# Design review of a nanobody against Salmonella ChbR

The target was ChbR, the chitobiose-specific AraC-family regulator of Salmonella.

Target sequence: MTFYIINRLRHYREEQVYDDIPQWLKATVEIMHDKTQFGEHALENMVRLSAKSQEYLTRATRRYYSKTPMQIINEIRINFAKKQLEMTNYSVTDIAYEAGYSSPSLFIKTFKKMTSFTPNSYRKRLTEINE

Starting nanobody, numbered sequentially: QVQLQESGGGLEQPGGSLRLSCATSGVSIFFLIVGWYRQAPGKQRELVATFGSEDNINYADFVEGRFTISRDNAKNTVYLQMNGLRPEDTAVYYCHAKDNLFPLIPSESYWGQGTQVTVSS

In silico complex, binder last:
Amino acid sequence: MTFYIINRLRHYREEQVYDDIPQWLKATVEIMHDKTQFGEHALENMVRLSAKSQEYLTRATRRYYSKTPMQIINEIRINFAKKQLEMTNYSVTDIAYEAGYSSPSLFIKTFKKMTSFTPNSYRKRLTEINE
Amino acid sequence: QVQLQESGGGLEQPGGSLRLSCATSGVSIFFLIVGWYRQAPGKQRELVATFGSEDNINYADFVEGRFTISRDNAKNTVYLQMNGLRPEDTAVYYCHAKDNLFPLIPSESYWGQGTQVTVSS
Repeated sequence: MTFYIINRLRHYREEQVYDDIPQWLKATVEIMHDKTQFGEHALENMVRLSAKSQEYLTRATRRYYSKTPMQIINEIRINFAKKQLEMTNYSVTDIAYEAGYSSPSLFIKTFKKMTSFTPNSYRKRLTEINE
Repeated sequence: QVQLQESGGGLEQPGGSLRLSCATSGVSIFFLIVGWYRQAPGKQRELVATFGSEDNINYADFVEGRFTISRDNAKNTVYLQMNGLRPEDTAVYYCHAKDNLFPLIPSESYWGQGTQVTVSS
């Protein structure tokens, strides 16, 4: 078993890499937080906003964020969905489509992979917390 | 809405112990960086300890091993065990939380109302 002071080292590295990140890439990722961009056609939108080829964008996100464009999009979508589960009583199906997923099944699988909860188990968790 | 409620403050003697609690509602603490800050009269609010992603814990240098931050996911609560209390630990202690599900996503932070810790001299 190995324990590290990882948060300080990881934080330092992230700050260093963030300062080196090209402004066009920072701006692209910031704009992708808009629901009109991360929703339907999110990858096409991200490529268009970057003004780069998809291959060039992919190389840049891997270099500076250690993630593909689609991974970044899924993080944004899943964060949006998490907040909807917390703040509303909308169905999991409705949240999936609002987050830009073409099917509830894909949304549920992705949400569980990235958060360790299914959407339903997360909502049950919130009930147990007793708002 | 996310709410943080501190408890466990009070009056204690030098060398004594207190355990602060931060009960969290509206979000699972699994997704949060939760920390304790303190503010003595006339001083700036300063970091005491954080409990972050992947169970990473950080303490301010002045803690000197006397305090321990922990969490109970089942109770959605973060704790600060304070041992070896000194008069200079007297302050209002605030719970602070920041969503850390994805570090590249901008997030808002939340503060509790604070709990008074007083260590007699």

All structures and binding outcomes here were computed, and none was measured.

## CDR1 and the CDR3 backbone

The first mutant put threonine in place of Val27, alanine in place of Ser28 and glycine in place of Asn100. Val27 had rested against target Glu86, Ser28's backbone had hydrogen-bonded to target Tyr122, and Asn100 had lacked lasting contact. Predicted binding was greatly improved, and this became the working design.

In a shifted pose, Thr27 hydrogen-bonded to target Lys82, Glu86 and Tyr122. Ala28 kept the backbone bond and also leaned on Tyr122, while binder Pro106 left target His33. Threonine's hydroxyl probably suited this polar site, although no substitution was tested alone.

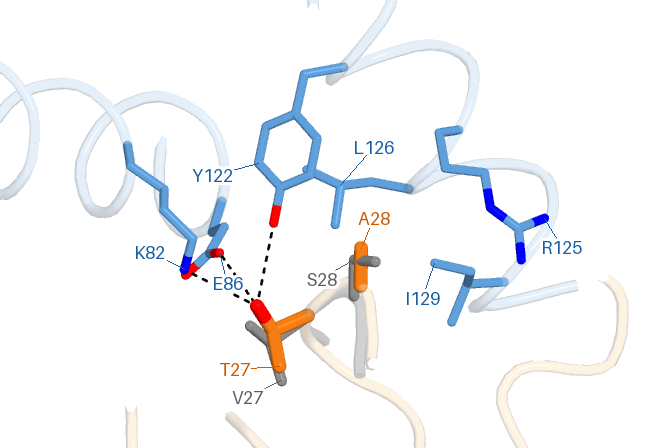
Thr27 and Ala28 near target Lys82, Glu86 and Tyr122, with old side chains gray, new ones orange and target residues blue. Here and below, any dashes link polar atoms that lie close in one sampled model; the text follows the consensus of the predictions, so the two can differ.

Next came proline in place of Gly100 and glycine in place of Pro103, both CDR3 positions without stable target contact. The mutant scored far below the working design. It had no reliable pose, perhaps because moving proline and glycine reshaped the loop.

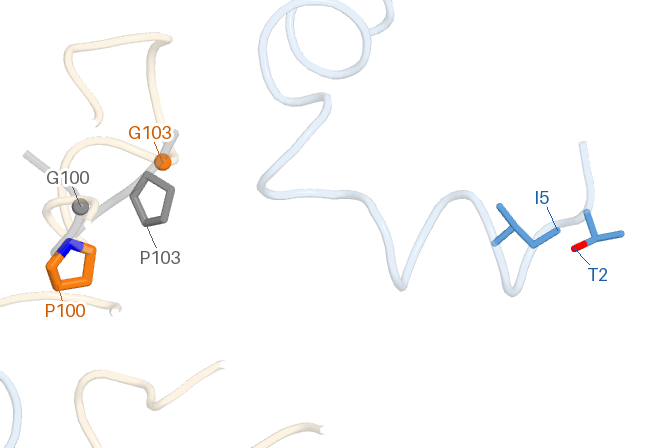
Pro100 and Gly103, with target Thr2 and Ile5.

## CDR1 and the surface around target Tyr122

Arginine in place of Thr27 changed the residue bonded to target Lys82, Glu86 and Tyr122. This was predicted to be very damaging. No dependable complex emerged, plausibly because a long cation fitted poorly beside Lys82.

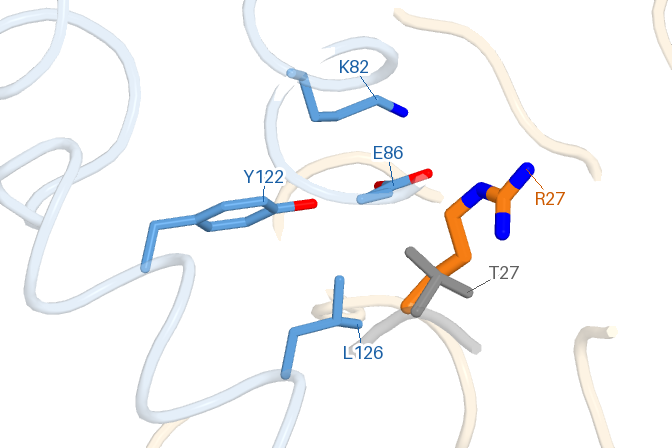
Arg27 with target Lys82, Glu86 and Tyr122.

Asparagine in place of Thr27, at the same hydrogen-bonding site, accompanied phenylalanine in place of Asn56, a noncontacting CDR2 residue. Predicted binding was sharply reduced. The pose became uncertain, suggesting that polarity alone was insufficient at position 27, though Phe56 may have contributed.

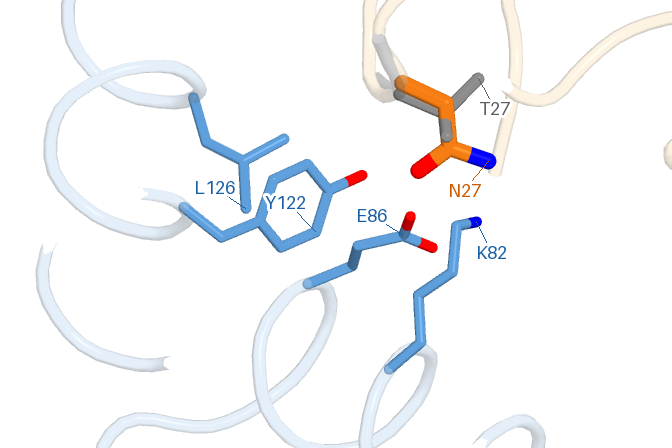
Asn27 overlaid on the earlier pose, with target Lys82, Glu86 and Tyr122.

Another mutant carried asparagine in place of Phe31 and serine in place of Thr50. Only Phe31 had steadily touched the target, at Lys82, Thr115, Phe117 and Tyr122. The pair was expected to hurt badly. Lost aromatic packing was the likeliest reason that no clear pose remained.

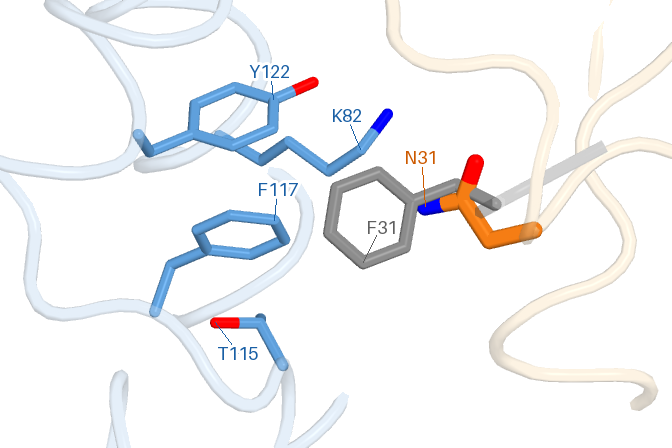
Asn31 with target Lys82, Thr115, Phe117 and Tyr122.

Serine in place of Gly26 added a side chain where the backbone hydrogen-bonded to target Asn130. It was predicted to impair binding severely, and the nanobody could not be placed reliably. The contacts did not explain this, though glycine's backbone freedom may have mattered.

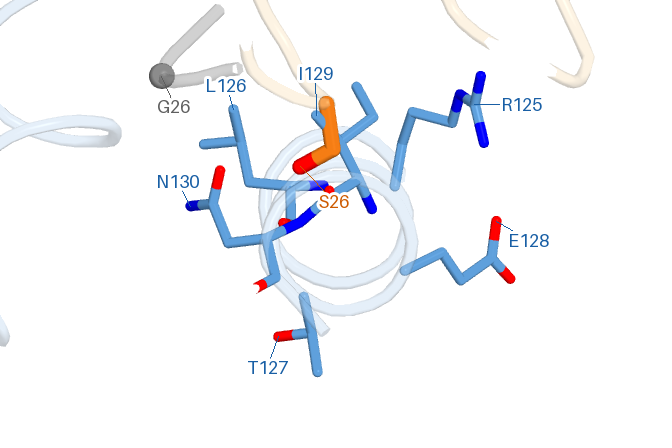
Ser26 overlaid on the earlier pose, with target Arg125 through Asn130.

Histidine in place of Phe31 altered the ring lying against target Phe117 and Tyr122, alongside glutamine in place of Ile33 and leucine in place of Asn58, both noncontacting. The mutant scored far below the working design. Its pose was unresolved, possibly because the smaller, more polar ring packed poorly.

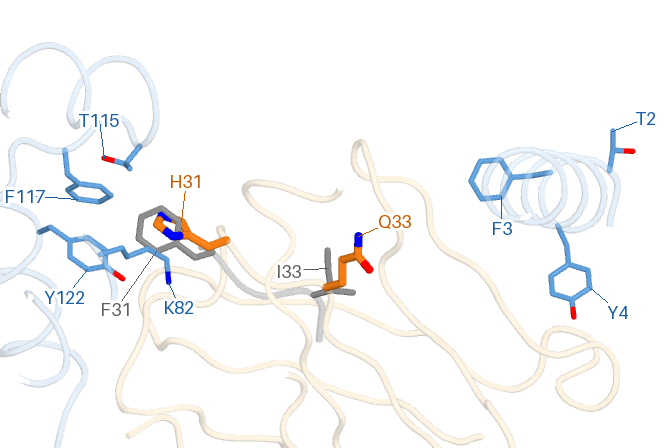
His31 and Gln33, with target Lys82, Thr115, Phe117 and Tyr122.

Tyrosine in place of the hydrogen-bonding Thr27 came with serine in place of Asn58 and isoleucine in place of Pro103, neither a regular contact. Predicted binding was greatly reduced. No trustworthy pose remained; tyrosine may have been too bulky, or CDR3 may have needed its proline.

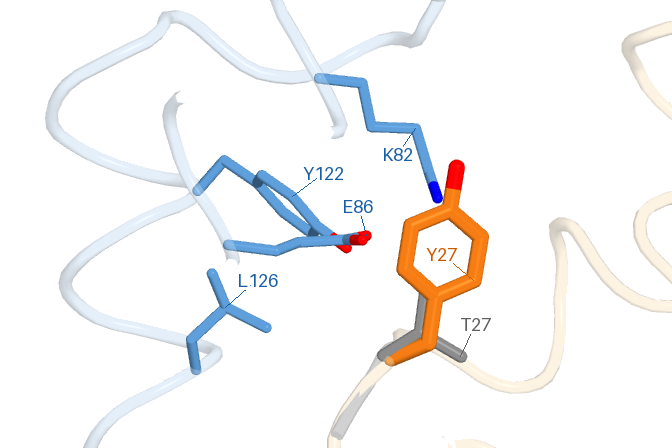
Tyr27 overlaid on the earlier pose, with target Lys82, Glu86 and Tyr122.

Valine in place of Thr27 returned that polar contact to its starting residue, together with valine in place of the noncontacting Pro103. This was expected to hurt considerably, and it left the pose uncertain. Valine resembles threonine but has no hydroxyl, so the result pointed to the hydrogen bonds, although Val103 confounded the comparison.

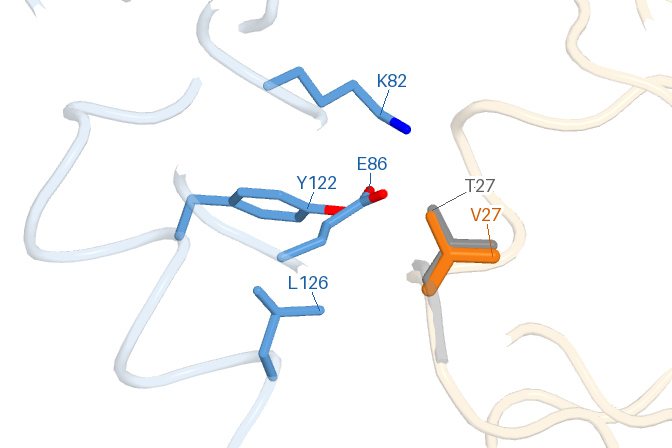
Val27 overlaid on the earlier pose, with target Lys82, Glu86 and Tyr122.

## CDR3 and its flank

Aspartate in place of Ser109 added charge at a position without lasting target contact. Predicted binding was improved, and Asp109 joined the working design. It made no steady contact either, but the pose shifted and binder Leu104 gained packing against target Lys67. The benefit was presumably indirect.

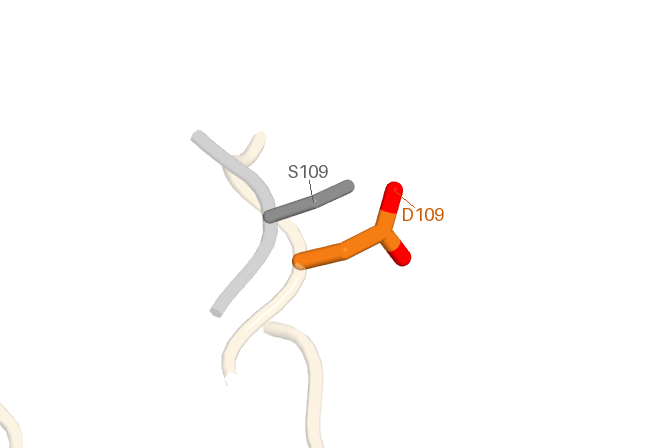
Asp109, with no target residue near enough to draw.

Asparagine in place of Asp99, methionine in place of Leu101 and aspartate in place of Pro106 followed. Asp99 had formed salt bridges with target Lys82 and Lys83, Leu101 had lain against Lys82, and Pro106 was again touching target His33. The combination was predicted to be highly damaging. No reliable pose emerged, possibly reflecting lost charge pairing and disturbed packing.

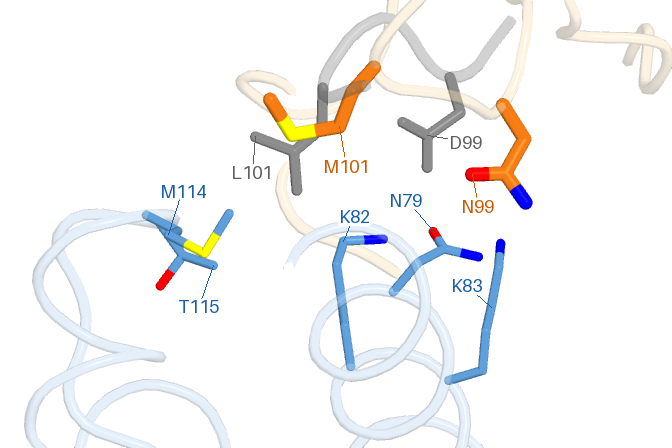
Asn99 and Met101 overlaid on the earlier pose, with target Lys82 and Lys83.

Arginine in place of the salt-bridging Asp99 was paired with leucine in place of Phe102, which had nestled against target Glu75, Ile78, Asn79 and Met114. The mutant scored far below the working design, without a settled pose. Repulsion from the target lysines or loss of the ring could have been responsible.

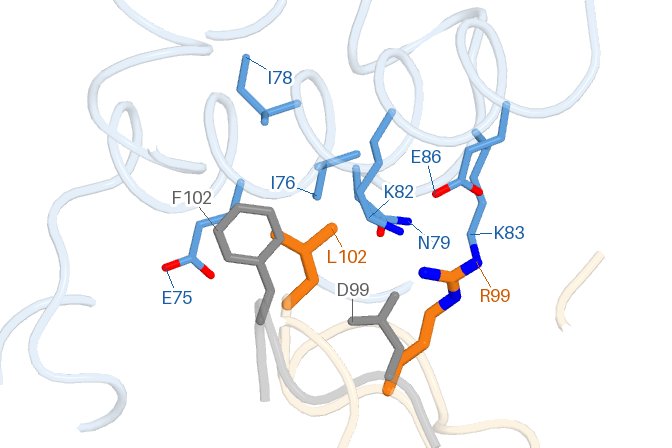
Arg99 and Leu102 overlaid on the earlier pose, with target Ile78, Asn79, Lys82 and Lys83.

## Contacts across CDR1 and CDR3

Aspartate in place of Gly26 and threonine in place of Leu104 changed residues that had met target Asn130 and the target Tyr65–Lys67 patch, respectively. Predicted binding was sharply reduced. In a shifted pose, Asp26 only grazed Asn130 and its surroundings, while Thr104 lay against target Tyr18. Either substitution might have displaced the binder.

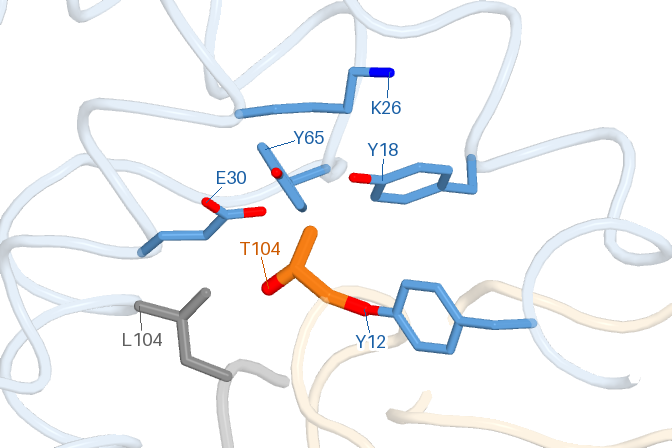
Thr104 with target Tyr18 and Tyr65, the old binder overlaid on the new pose.

The next mutant had methionine in place of Phe30, which had skimmed target Thr115, Ser116 and Phe117, and phenylalanine in place of Tyr110, which had brushed target Lys83. The pair was predicted to be advantageous and entered the working design. Met30 packed against Phe117, while Phe110 had no stable contact. Flexible methionine may have fitted better, but its effect was not isolated.

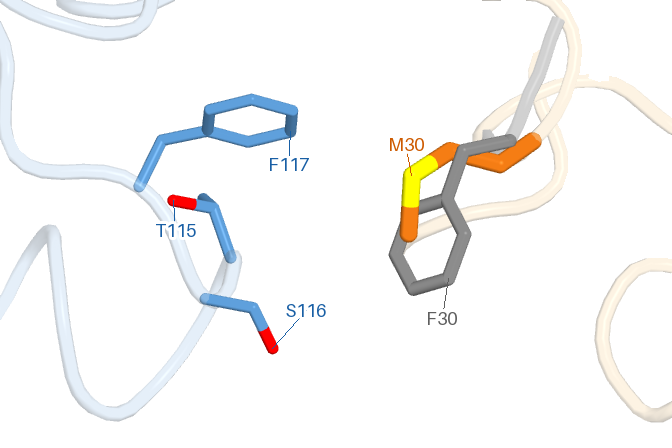
Met30 with target Thr115, Ser116 and Phe117.

Isoleucine in place of Phe31, glycine in place of Asp99 and glutamate in place of Leu104 came together. The old residues had engaged, respectively, the target's Phe117–Tyr122 patch, its Lys82, and its Tyr65, Lys67 and Ile72. The set was predicted to impair binding severely. No clear pose survived, probably because a salt bridge and two hydrophobic contacts were changed at once.

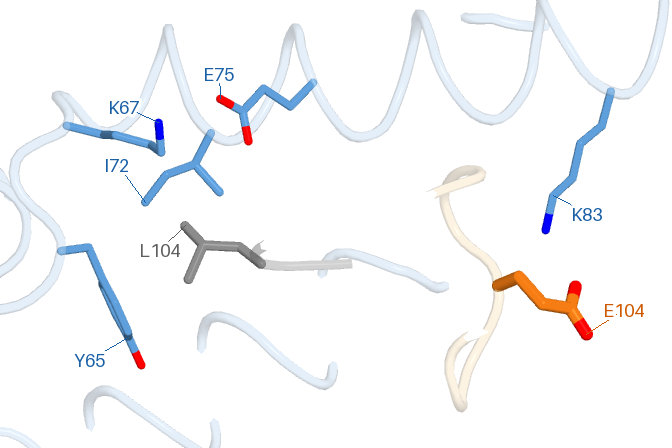
Glu104 overlaid on the earlier pose, with target Tyr65, Lys67 and Ile72.

Histidine in place of Thr27 again changed the partner of target Lys82, Glu86 and Tyr122. It scored far below the working design. The pose was indeterminate, suggesting that the ring could not reproduce the compact hydroxyl's geometry.

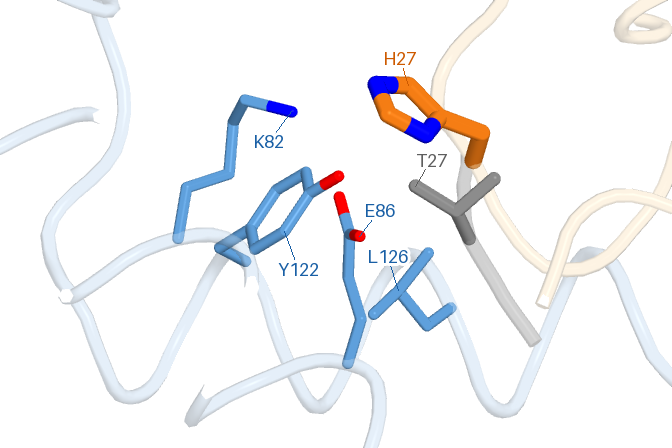
His27 with target Lys82, Glu86 and Tyr122.

Threonine in place of Phe31 and asparagine in place of Phe102 exchanged the rings lying near target Phe117 and Ile78, respectively. Predicted binding was greatly reduced. No dependable complex formed, likely because small polar side chains could not cover those surfaces.

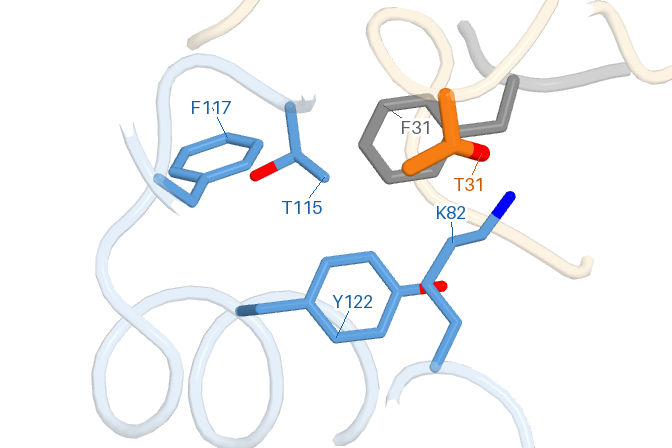
Thr31 with target Lys82, Thr115, Phe117 and Tyr122.

Lysine in place of Gly26, the backbone partner of target Asn130, accompanied tyrosine in place of Phe102, which had touched target Glu75, Ile78, Asn79 and Met114. The mutant scored below the working design.

Lys26 kept the backbone bond. Tyr102 still packed against Glu75 and Met114 and hydrogen-bonded to the latter's backbone, but left Ile78 and Asn79. As the pose shifted, binder Leu104 reached target Ile76 and binder Pro106 reached target Tyr18, while binder Asp99 lost its salt bridge and binder Ile105 left Asn79. The losses apparently outweighed the gains, though neither substitution could be singled out.

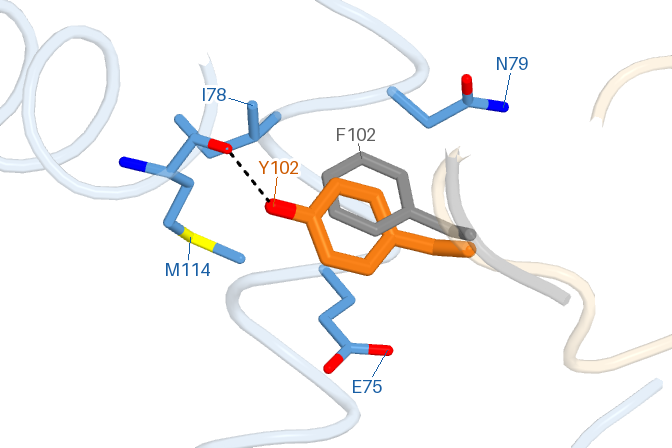
Tyr102 with target Glu75, Ile78, Asn79 and Met114.

## The whole interface

The best design carried Thr27, Ala28, Met30, Gly100, Asp109 and Phe110. It scored far above the starting nanobody, with a confidently predicted interface.

Final sequence: QVQLQESGGGLEQPGGSLRLSCATSGTAIMFLIVGWYRQAPGKQRELVATFGSEDNINYADFVEGRFTISRDNAKNTVYLQMNGLRPEDTAVYYCHAKDGLFPLIPSEDFWGQGTQVTVSS

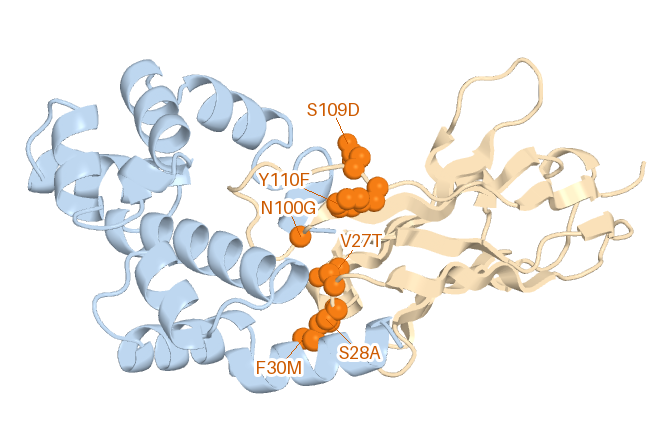
The final complex, with the target pale blue, the binder pale orange and side chains that differ from the start as orange spheres.

The predictions favored a binder gathered around target Lys82, with threonine's small hydroxyl at position 27, phenylalanine at 31, an acid at 99 and leucine at 101. They also favored hydrophobic side chains at binder positions 102, 104 and 105 against the target helices, and methionine at 30 beside target Phe117. Backbone hydrogen bonds tied binder Gly26 to target Asn130, Ala28 to target Tyr122, and framework Asn73 and Ala74 to target Arg125.

Single substitutions argued most directly against disturbing the binder's Thr27 or Gly26. Combined ones suggested also avoiding smaller or polar residues at 31, 102 and 104, loss of the negative charge at 99, and replacement of Pro103.